# A nanobody against a BYS1 domain protein, change by change

The nanobody covers a patch of strands and adjoining loops on a BYS1 domain protein from leotiomyceta, where aromatic and aliphatic side chains lie among charged ones.

Target: MRFFLQTLVALATSVSATGIAVILNNSPRPIYVWSVGASIGPRRDIKAGGIYWEEMRRDDMTGGVAIKVTKSADGLYSGAPQQVFAYNLDGATVWYDLSTVFGEPFAGYRLEVVGDHGGTILWPNGTHPGGSQVKTAPSEGNVFFSIDPRA

Starting binder: DVQLVESGGGLVQPGGSLRLSCAASGFTFSSNDMGWFRQAPGKEREFIGAILAKDGRTFYAVSEKGRFTISRDNSKNTLYLQMNSLRPEDTAVYYCAALVDDDDDYNFDWYWGQGTLVTVSS

Modelled complex:
């Protein structure tokens, strides 16, 4: 009996329940990016107008991931000012924030993080604006961090 | 040399649809992430979305969710952008982009086409 039509409907795009963390470098200069959990990921050099992205993950040791951004190529190891874009997957929710270490490398820039169906972090002057900077979104959505010259 | 040639732009009425193509050469198309950007008159270049080489997964800027679809055909070295429900604010030059891992370790470099103009006007 060979009358059974097997219709293969490719819904494979629904397999991933975890979105992408994205950094848009709209500054006029390169930035240098490390994805840091329990170990330090490789340096990524993101030219002016360029984009960095990674699949969001839960780190086995730290839970959260800190994407560290500097304006100098060896900045992570030289102790240069760092912009930190961090996220933590907690089931169906991703928690994200902005912070800095050793100074504010993007002072004078507009920094914005937008989570799909989630909260917005805005640093209109590239410096910590006060208050909580932690926001949440559904973990299947994307989280976009934009580094923009001040308008 | 990496080359990206966009085509399929033109004049379309509001509510219409358009499919853009990007013919790629000078690199291993199937191994590289691809994306679309646009630049409206007087504005900065805007990210539309990307398609991953690893597993074909796509992701889009929030503002474009549900109207635009990125696809690729590795047998033709061609990237596509399907645009539906077009609005006058979608008027822009549309750029194909390839994220090619450079000869330096950990260096990301976007290679750009020359763009194709899409005009949405009644």
């Amino acid at each position: 009996m060979r009358f059974f039509l097997q219709t293969l409907v490719a819904l494979a795009t629904s397999v991933s329940a975890t979105g992408i963390a994205v950094i848009l470098n709209n500054s006029p200069r390169p930035i240098y990016v490390w994805s840091v959990g329990a170990s330090i990921g490789p340096r990524r050099d993101i030219k002016a107008g360029g984009i960095y992205w990674e699949e969001m993950r839960r780190d086995d040791m730290t839970g959260g991931v800190a994407i560290k951004v500097t304006k100098s190529a060896d900045g992570l190891y030289s102790g240069a000012p760092q912009q930190v874009f961090a996220y933590n997957l907690d089931g169906a929710t991703v928690w994200y924030d902005l912070s800095t270490v050793f100074g504010e490398p993007f002072a004078g820039y507009r920094l914005e993080v937008v989570g799909d169906h989630g909260g917005t972090i805005l640093w209109p002057n590239g410096t910590h604006p006060g208050g909580s900077q932690v926001k949440t979104a559904p973990s299947e959505g994307n989280v976009f961090f934009s580094i923009d010259p001040r308008a | 040399d990496v080359q990206l040639v966009e085509s399929g732009g033109g004049l379309v009425q509001p509510g219409g649809s358009l499919r853009l193509s990007c013919a790629a050469s000078g690199f291993t198309f199937s191994s590289n992430d691809m994306g679309w950007f646009r630049q409206a008159p007087g504005k900065e270049r805007e990210f539309i979305g990307a398609i991953l080489a690893k597993d074909g997964r796509t992701f889009y800027a929030v503002s474009e969710k549900g109207r635009f679809t990125i696809s690729r055909d590795n047998s033709k070295n061609t990237l596509y952008l399907q645009m539906n429900s077009l609005r006058p604010e979608d008027t822009a030059v549309y750029y194909c982009a390839a994220l090619v891992d450079d000869d330096d370790d950990y260096n990301f470099d976007w290679y750009w086409g020359q763009g194709t103009l899409v005009t949405v006007s009644s």

All structures and binding effects here come from computation, not experiment. Numbering is sequential along each chain, without an antibody scheme. Changes are always to the binder, and each variant builds on the running best, initially the starting design.

## Lys54→Pro/Phe59→Glu

In CDR2, Lys54 forms a salt bridge with target Glu55, while Phe59 rests against target Ile20, Val22 and Trp53. Compared with the running best, this pair is predicted to reduce affinity sharply. No reliable pose emerges. Charge on a hydrophobic patch, the lost bridge or proline's rigidity could each be responsible.

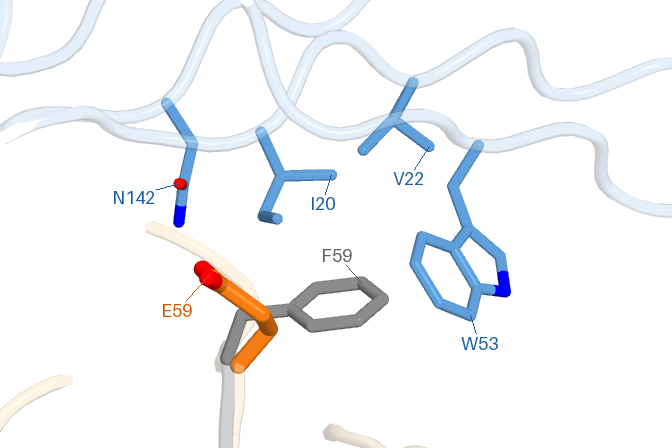
Phe59→Glu, overlaid on the earlier pose near target Ile20, Val22 and Trp53, with the old side chain gray, the new orange and target residues blue. In every panel, a dashed line is a polar contact in that particular model; some don't hold up in repeat predictions, and the text doesn't count them.

## Arg57→Gln/Asp102→Tyr

Arg57 in CDR2 hydrogen-bonds to the target's Thr18 backbone and pairs with its Glu55; Asp102 in CDR3 has no steady partner. The computed consequence is much worse binding. The binder cannot be confidently placed, possibly because neutral glutamine cannot keep the salt bridge.

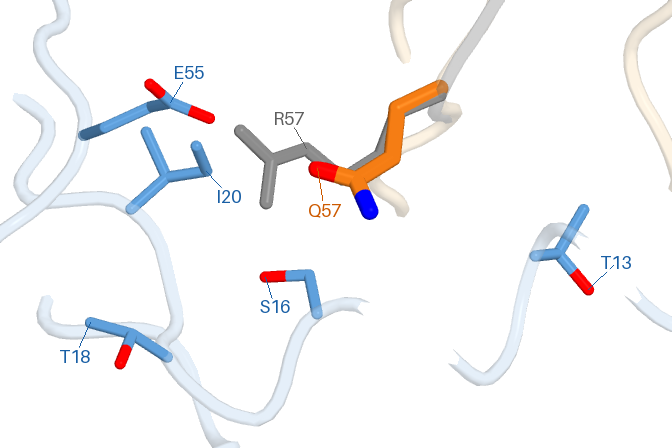
Arg57→Gln, overlaid on the earlier pose near target Thr18, Ile20 and Glu55.

## Leu52→Val

Leu52 in CDR2 leans on target Trp53. With valine in place, the modelled binder underperforms the running best. Valine only grazes target Ile20 and Trp53, and binder Phe108 loses its backbone hydrogen bond to target Asp45. The shorter side chain probably lacks the reach to seat the binder well.

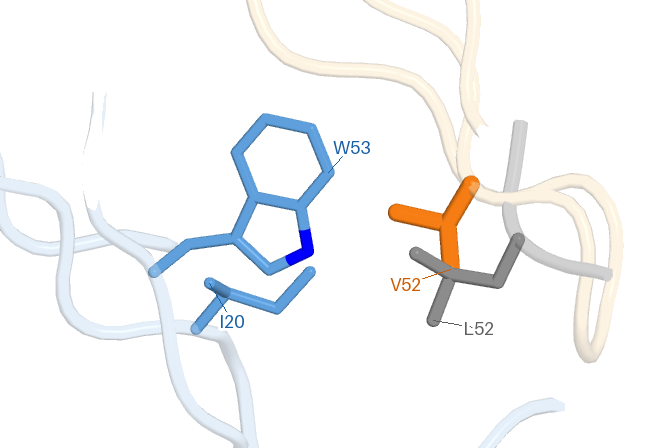
Leu52→Val beside target Ile20 and Trp53.

## Asp33→Pro/Asp109→Glu

Asp33 in CDR1 touches target Trp53, and Asp109 in CDR3 makes a salt bridge with target Lys47. Predicted affinity is diminished versus the running best. Without a trustworthy pose, contacts cannot explain why.

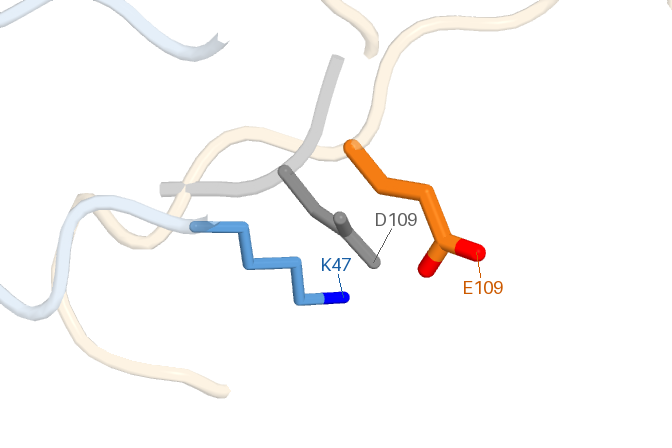
Asp109→Glu beside target Lys47.

## Phe59→Gln

This change alone replaces the ring lying against target Ile20, Val22 and Trp53. The variant's computed binding is judged far worse. Its placement is uncertain, but a polar amide is probably a poor cover for this hydrophobic patch.

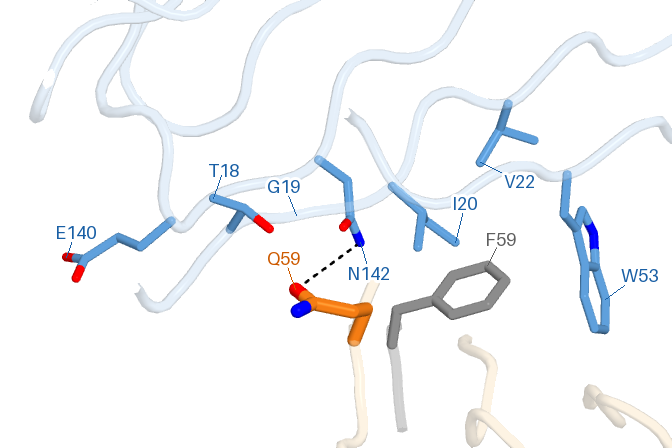
Phe59→Gln near target Ile20, Val22 and Trp53.

## Trp110→Phe

Trp110 in CDR3 lies against target Gly50 and Ile51. Given phenylalanine here, the binder is expected to bind far better.

Phe110 contacts target Ile51 and Trp53. Elsewhere, binder Ala50 meets target Trp53, binder Val62 reaches target Phe144, and binder Asp103 pairs with target Arg44. The smaller ring may let the whole binding face settle more snugly while keeping a hydrophobic contact. This variant becomes the running best.

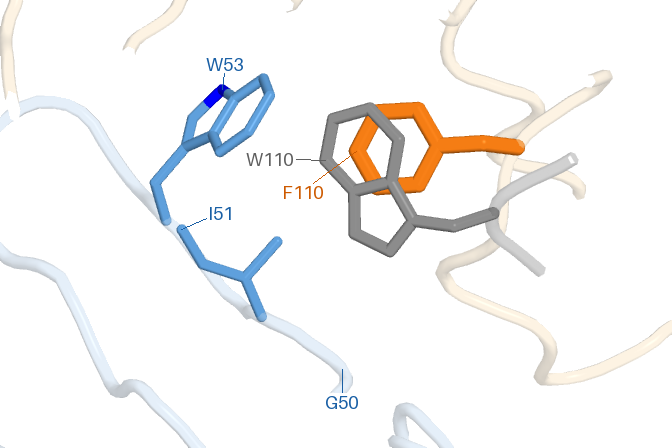
Trp110→Phe beside target Gly50, Ile51 and Trp53.

## Asp33→Met/Asp55→Leu

Asp33 now hydrogen-bonds to target Trp53 as well as touching it; Asp55 in CDR2 makes no lasting contact. Together the changes are predicted to reduce affinity greatly. No dependable pose results, though methionine would plausibly give up the hydrogen bond.

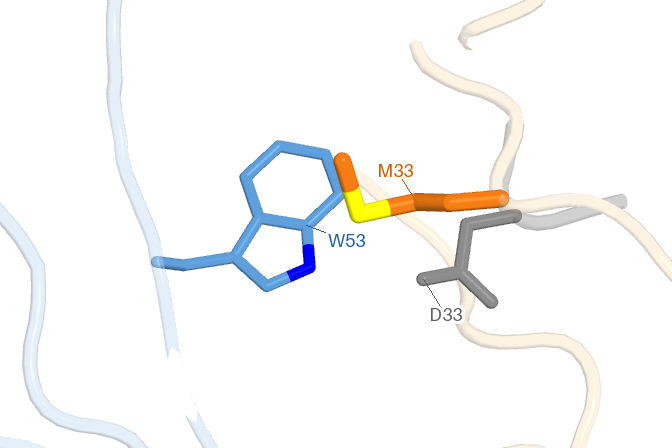
Asp33→Met, overlaid on the earlier pose near target Trp53.

## Asp33→Ile/Phe108→Ile

Asp33 bonds to target Trp53, while Phe108 in CDR3 spans target Arg44, Ile46, Ile51, Tyr52 and Trp53 and pairs backbones with target Asp45. In the prediction, binding worsens severely. Ile33 touches the tryptophan without a hydrogen bond, and Ile108 merely brushes target Arg44 and Asp45. The contacts gained by binder Ala50, Val62 and Asp103 vanish, suggesting a widely loosened interface.

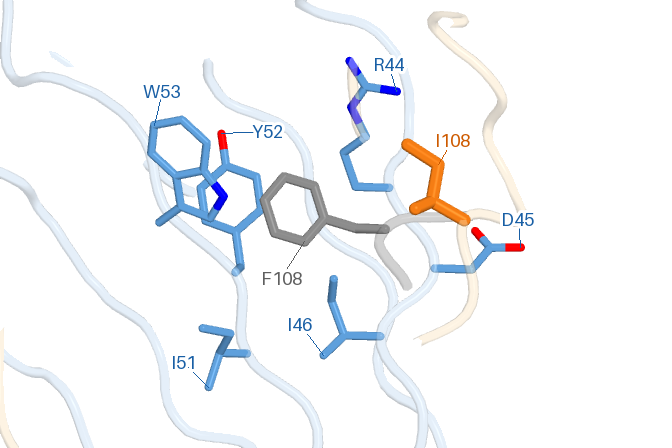
Phe108→Ile among target Arg44, Asp45, Ile46 and Tyr52.

## Phe108→Ile

Here the same broadly contacting ring is replaced while binder Asp33 stays. The modelled binder falls short of the running best. The pose shifts, and Ile108 keeps the backbone bond and target Arg44 and Ile46 but misses Ile51, Tyr52 and Trp53. Isoleucine seems too small to span both strands. The heavier loss in the previous variant suggests that Asp33 matters too.

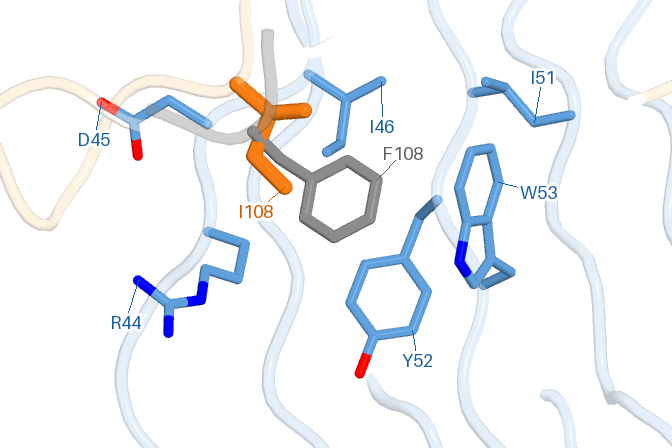
Phe108→Ile near target Ile46, Ile51, Tyr52 and Trp53.

## Asp55→Asn/Arg57→Lys

Binder Asp55 has no stable partner, while Arg57 engages the target's Thr18 backbone and Glu55. Predicted affinity is improved over the running best.

Asn55 hydrogen-bonds to target Glu55. Lys57 keeps arginine's hydrogen bond and salt bridge and also touches target Ile20, while binder Phe47 reaches target Trp53. Replacing an acid with an amide near glutamate plausibly turns repulsion into attraction, although neither change is tested alone. Both carry forward.

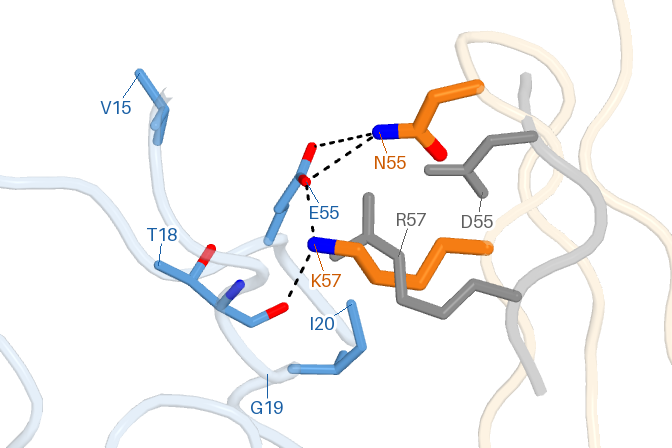
Asp55→Asn/Arg57→Lys beside target Thr18, Ile20 and Glu55.

## Leu52→Tyr/Asp109→Gln

Leu52 now contacts target Trp53 and Glu55, and Asp109 still pairs with target Lys47. Modelled binding is judged much worse. No convincing pose is found; tyrosine may crowd the interface, and glutamine lacks the charge for a salt bridge.

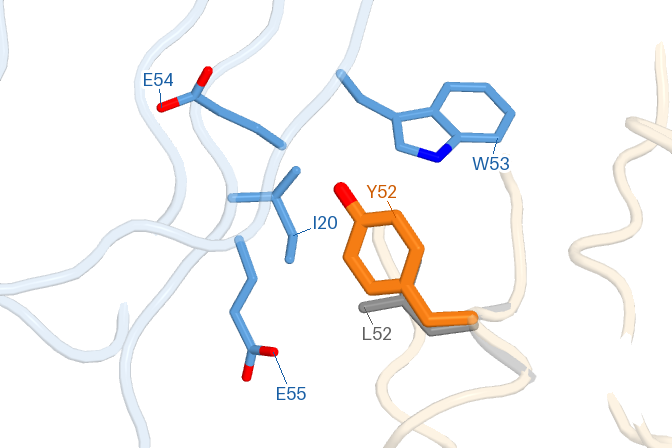
Leu52→Tyr, overlaid on the earlier pose near target Trp53 and Glu55.

## Asp105→Ile/Phe108→Asn

Asp105 in CDR3 holds no steady contact, whereas Phe108 stretches from target Arg44 to Trp53. With these changes, the binder is expected to bind less well. Ile105 skims target Arg43, and Asn108 touches target Ile46 and hydrogen-bonds to the target's Ile51 backbone. Binder Asp101 and Asp103 lose their bridges to target Arg44. The new bond apparently cannot repay the lost packing and charge pairing.

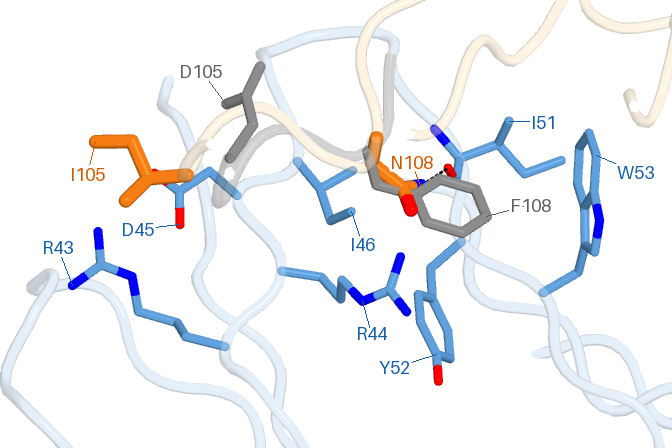
Asp105→Ile/Phe108→Asn near target Arg43, Arg44, Ile46 and Ile51.

## Phe59→Met

Phe59 still covers target Ile20, Val22 and Trp53. Methionine is predicted to reduce affinity relative to the running best. It retains target Ile20 and Trp53 but loses Val22, so a flexible hydrophobic chain seems only a partial substitute for a flat ring.

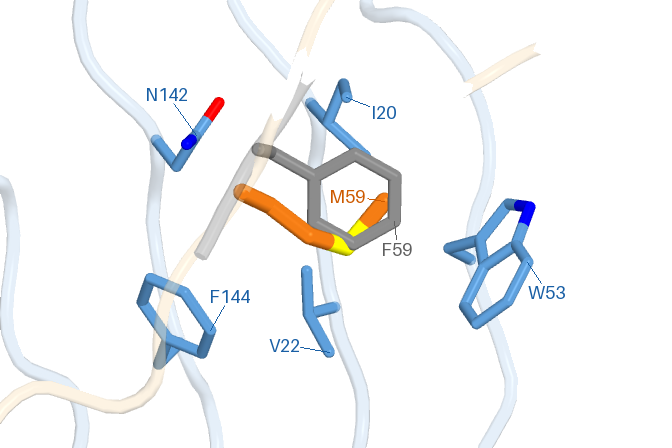
Phe59→Met beside target Ile20, Val22 and Trp53.

## Asp102→Ile/Asn107→Asp

In CDR3, Asp102 lightly touches target Arg44, as Asn107 does target Asp45. Computed binding worsens. Ile102 finds no regular partner, Asp107 stays in marginal contact, and binder Asp103 loses its bridge to target Arg44. Removing an acid near arginine and adding one near aspartate may both spoil the charge match.

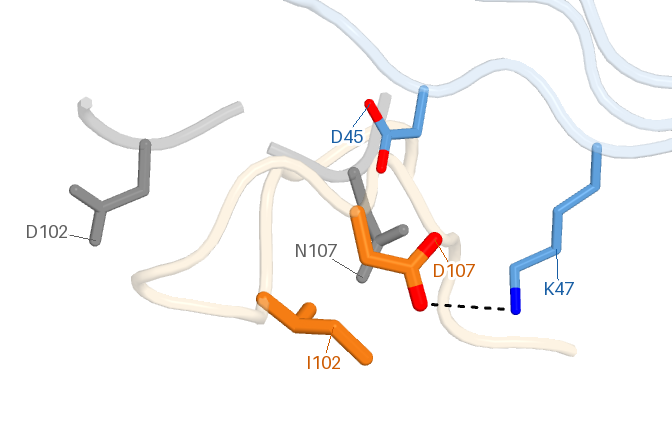
Asp102→Ile/Asn107→Asp with target Asp45 and Lys47.

## Asn55→Ser/Phe108→Ser

Asn55 hydrogen-bonds to target Glu55, and Phe108 fills the site around target Ile46 and Tyr52. With both serines in place, the model underperforms the running best. Ser55 preserves its hydrogen bond, while Ser108 keeps the backbone pairing but otherwise rests only on target Arg44. The missing ring is the likelier cause.

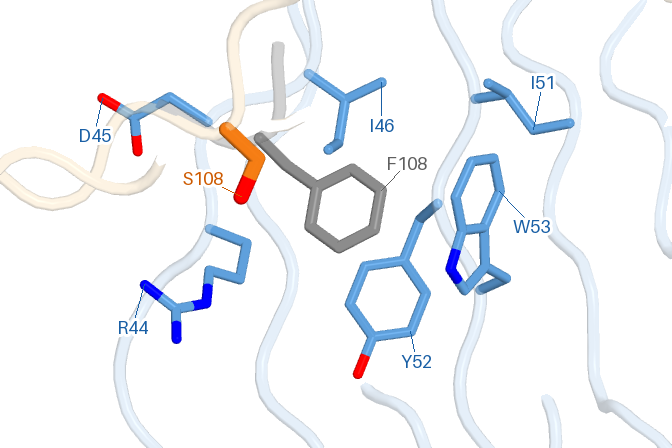
Phe108→Ser among target Arg44, Asp45, Ile46 and Tyr52.

## Lys57→Phe/Phe59→Leu

Lys57 links to target Thr18, Ile20 and Glu55, next to Phe59 on its hydrophobic patch. Expected affinity is greatly diminished. The pose is unresolved, but losing a salt bridge and the neighbouring ring contact could unseat CDR2.

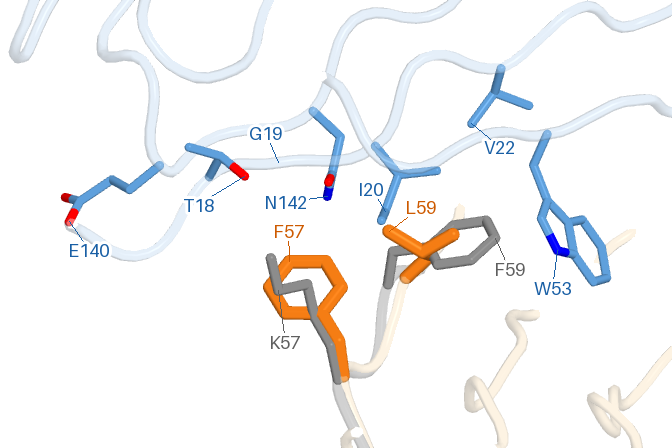
Lys57→Phe/Phe59→Leu, overlaid on the earlier pose near target Thr18, Ile20 and Trp53.

## Leu99→Ala/Asp103→Glu

In CDR3, Leu99 contacts target Trp53 and Asp103 pairs with target Arg44. This variant's computed binding is judged better, and both changes are kept.

Ala99 still touches the tryptophan, while Glu103 has no steady contact. In the binder framework, Phe37 gains target Trp53, and Phe47 trades target Ile51 for Ile20 and Phe144. Binder Lys57 loses its bond to target Thr18, and binder Phe59 leaves target Val22. Alanine may make room for the framework rings, but its effect cannot be separated from that of Glu103.

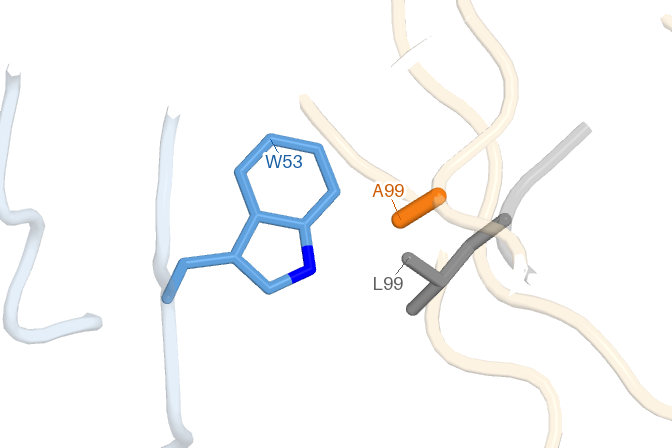
Leu99→Ala beside target Trp53.

## The resulting design

The best design overall carries Asp55→Asn/Arg57→Lys/Leu99→Ala/Asp103→Glu/Trp110→Phe. It is predicted to bind far better than the start, with a confidently modelled interface.

Final binder: DVQLVESGGGLVQPGGSLRLSCAASGFTFSSNDMGWFRQAPGKEREFIGAILAKNGKTFYAVSEKGRFTISRDNSKNTLYLQMNSLRPEDTAVYYCAAAVDDEDDYNFDFYWGQGTLVTVSS

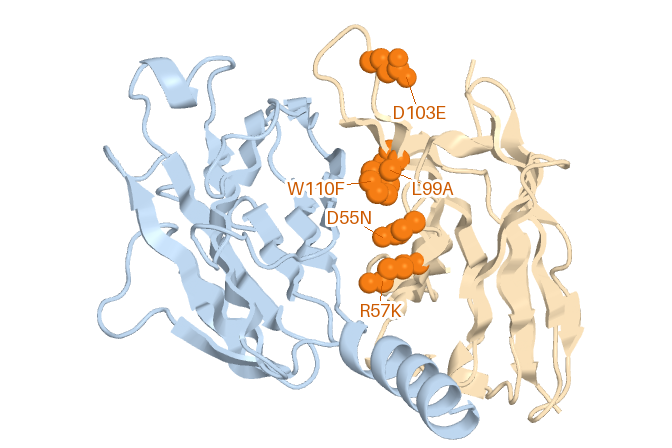
The whole final complex, with the target pale blue, the binder pale orange and side chains that differ from the start as orange spheres.

## What this target wants

The predictions favor close hydrophobic packing around target Trp53, Ile51 and Ile20, supplied by binder phenylalanines 37, 47, 59 and 110. Size matters in both directions: phenylalanine is preferred to tryptophan at binder position 110, but leucine to valine at 52. Alanine suits 99, at least alongside Glu103, and Asp33 adds a hydrogen bond to target Trp53.

Along the neighbouring strand, binder Tyr106 and Phe108 pair backbones with target Asp45. That pairing appears insufficient without the broad ring at 108.

Around this core, the models favor complementary polar groups: a neutral hydrogen-bond donor at binder position 55 and a positive charge at 57 facing target Glu55, and an acid such as binder Asp101 facing target Arg44. They argue most clearly against giving up the rings at 59 and 108. Removing the charge at 57, or replacing Asp33 or Asp109, also looks unfavorable, though that evidence comes only from paired changes.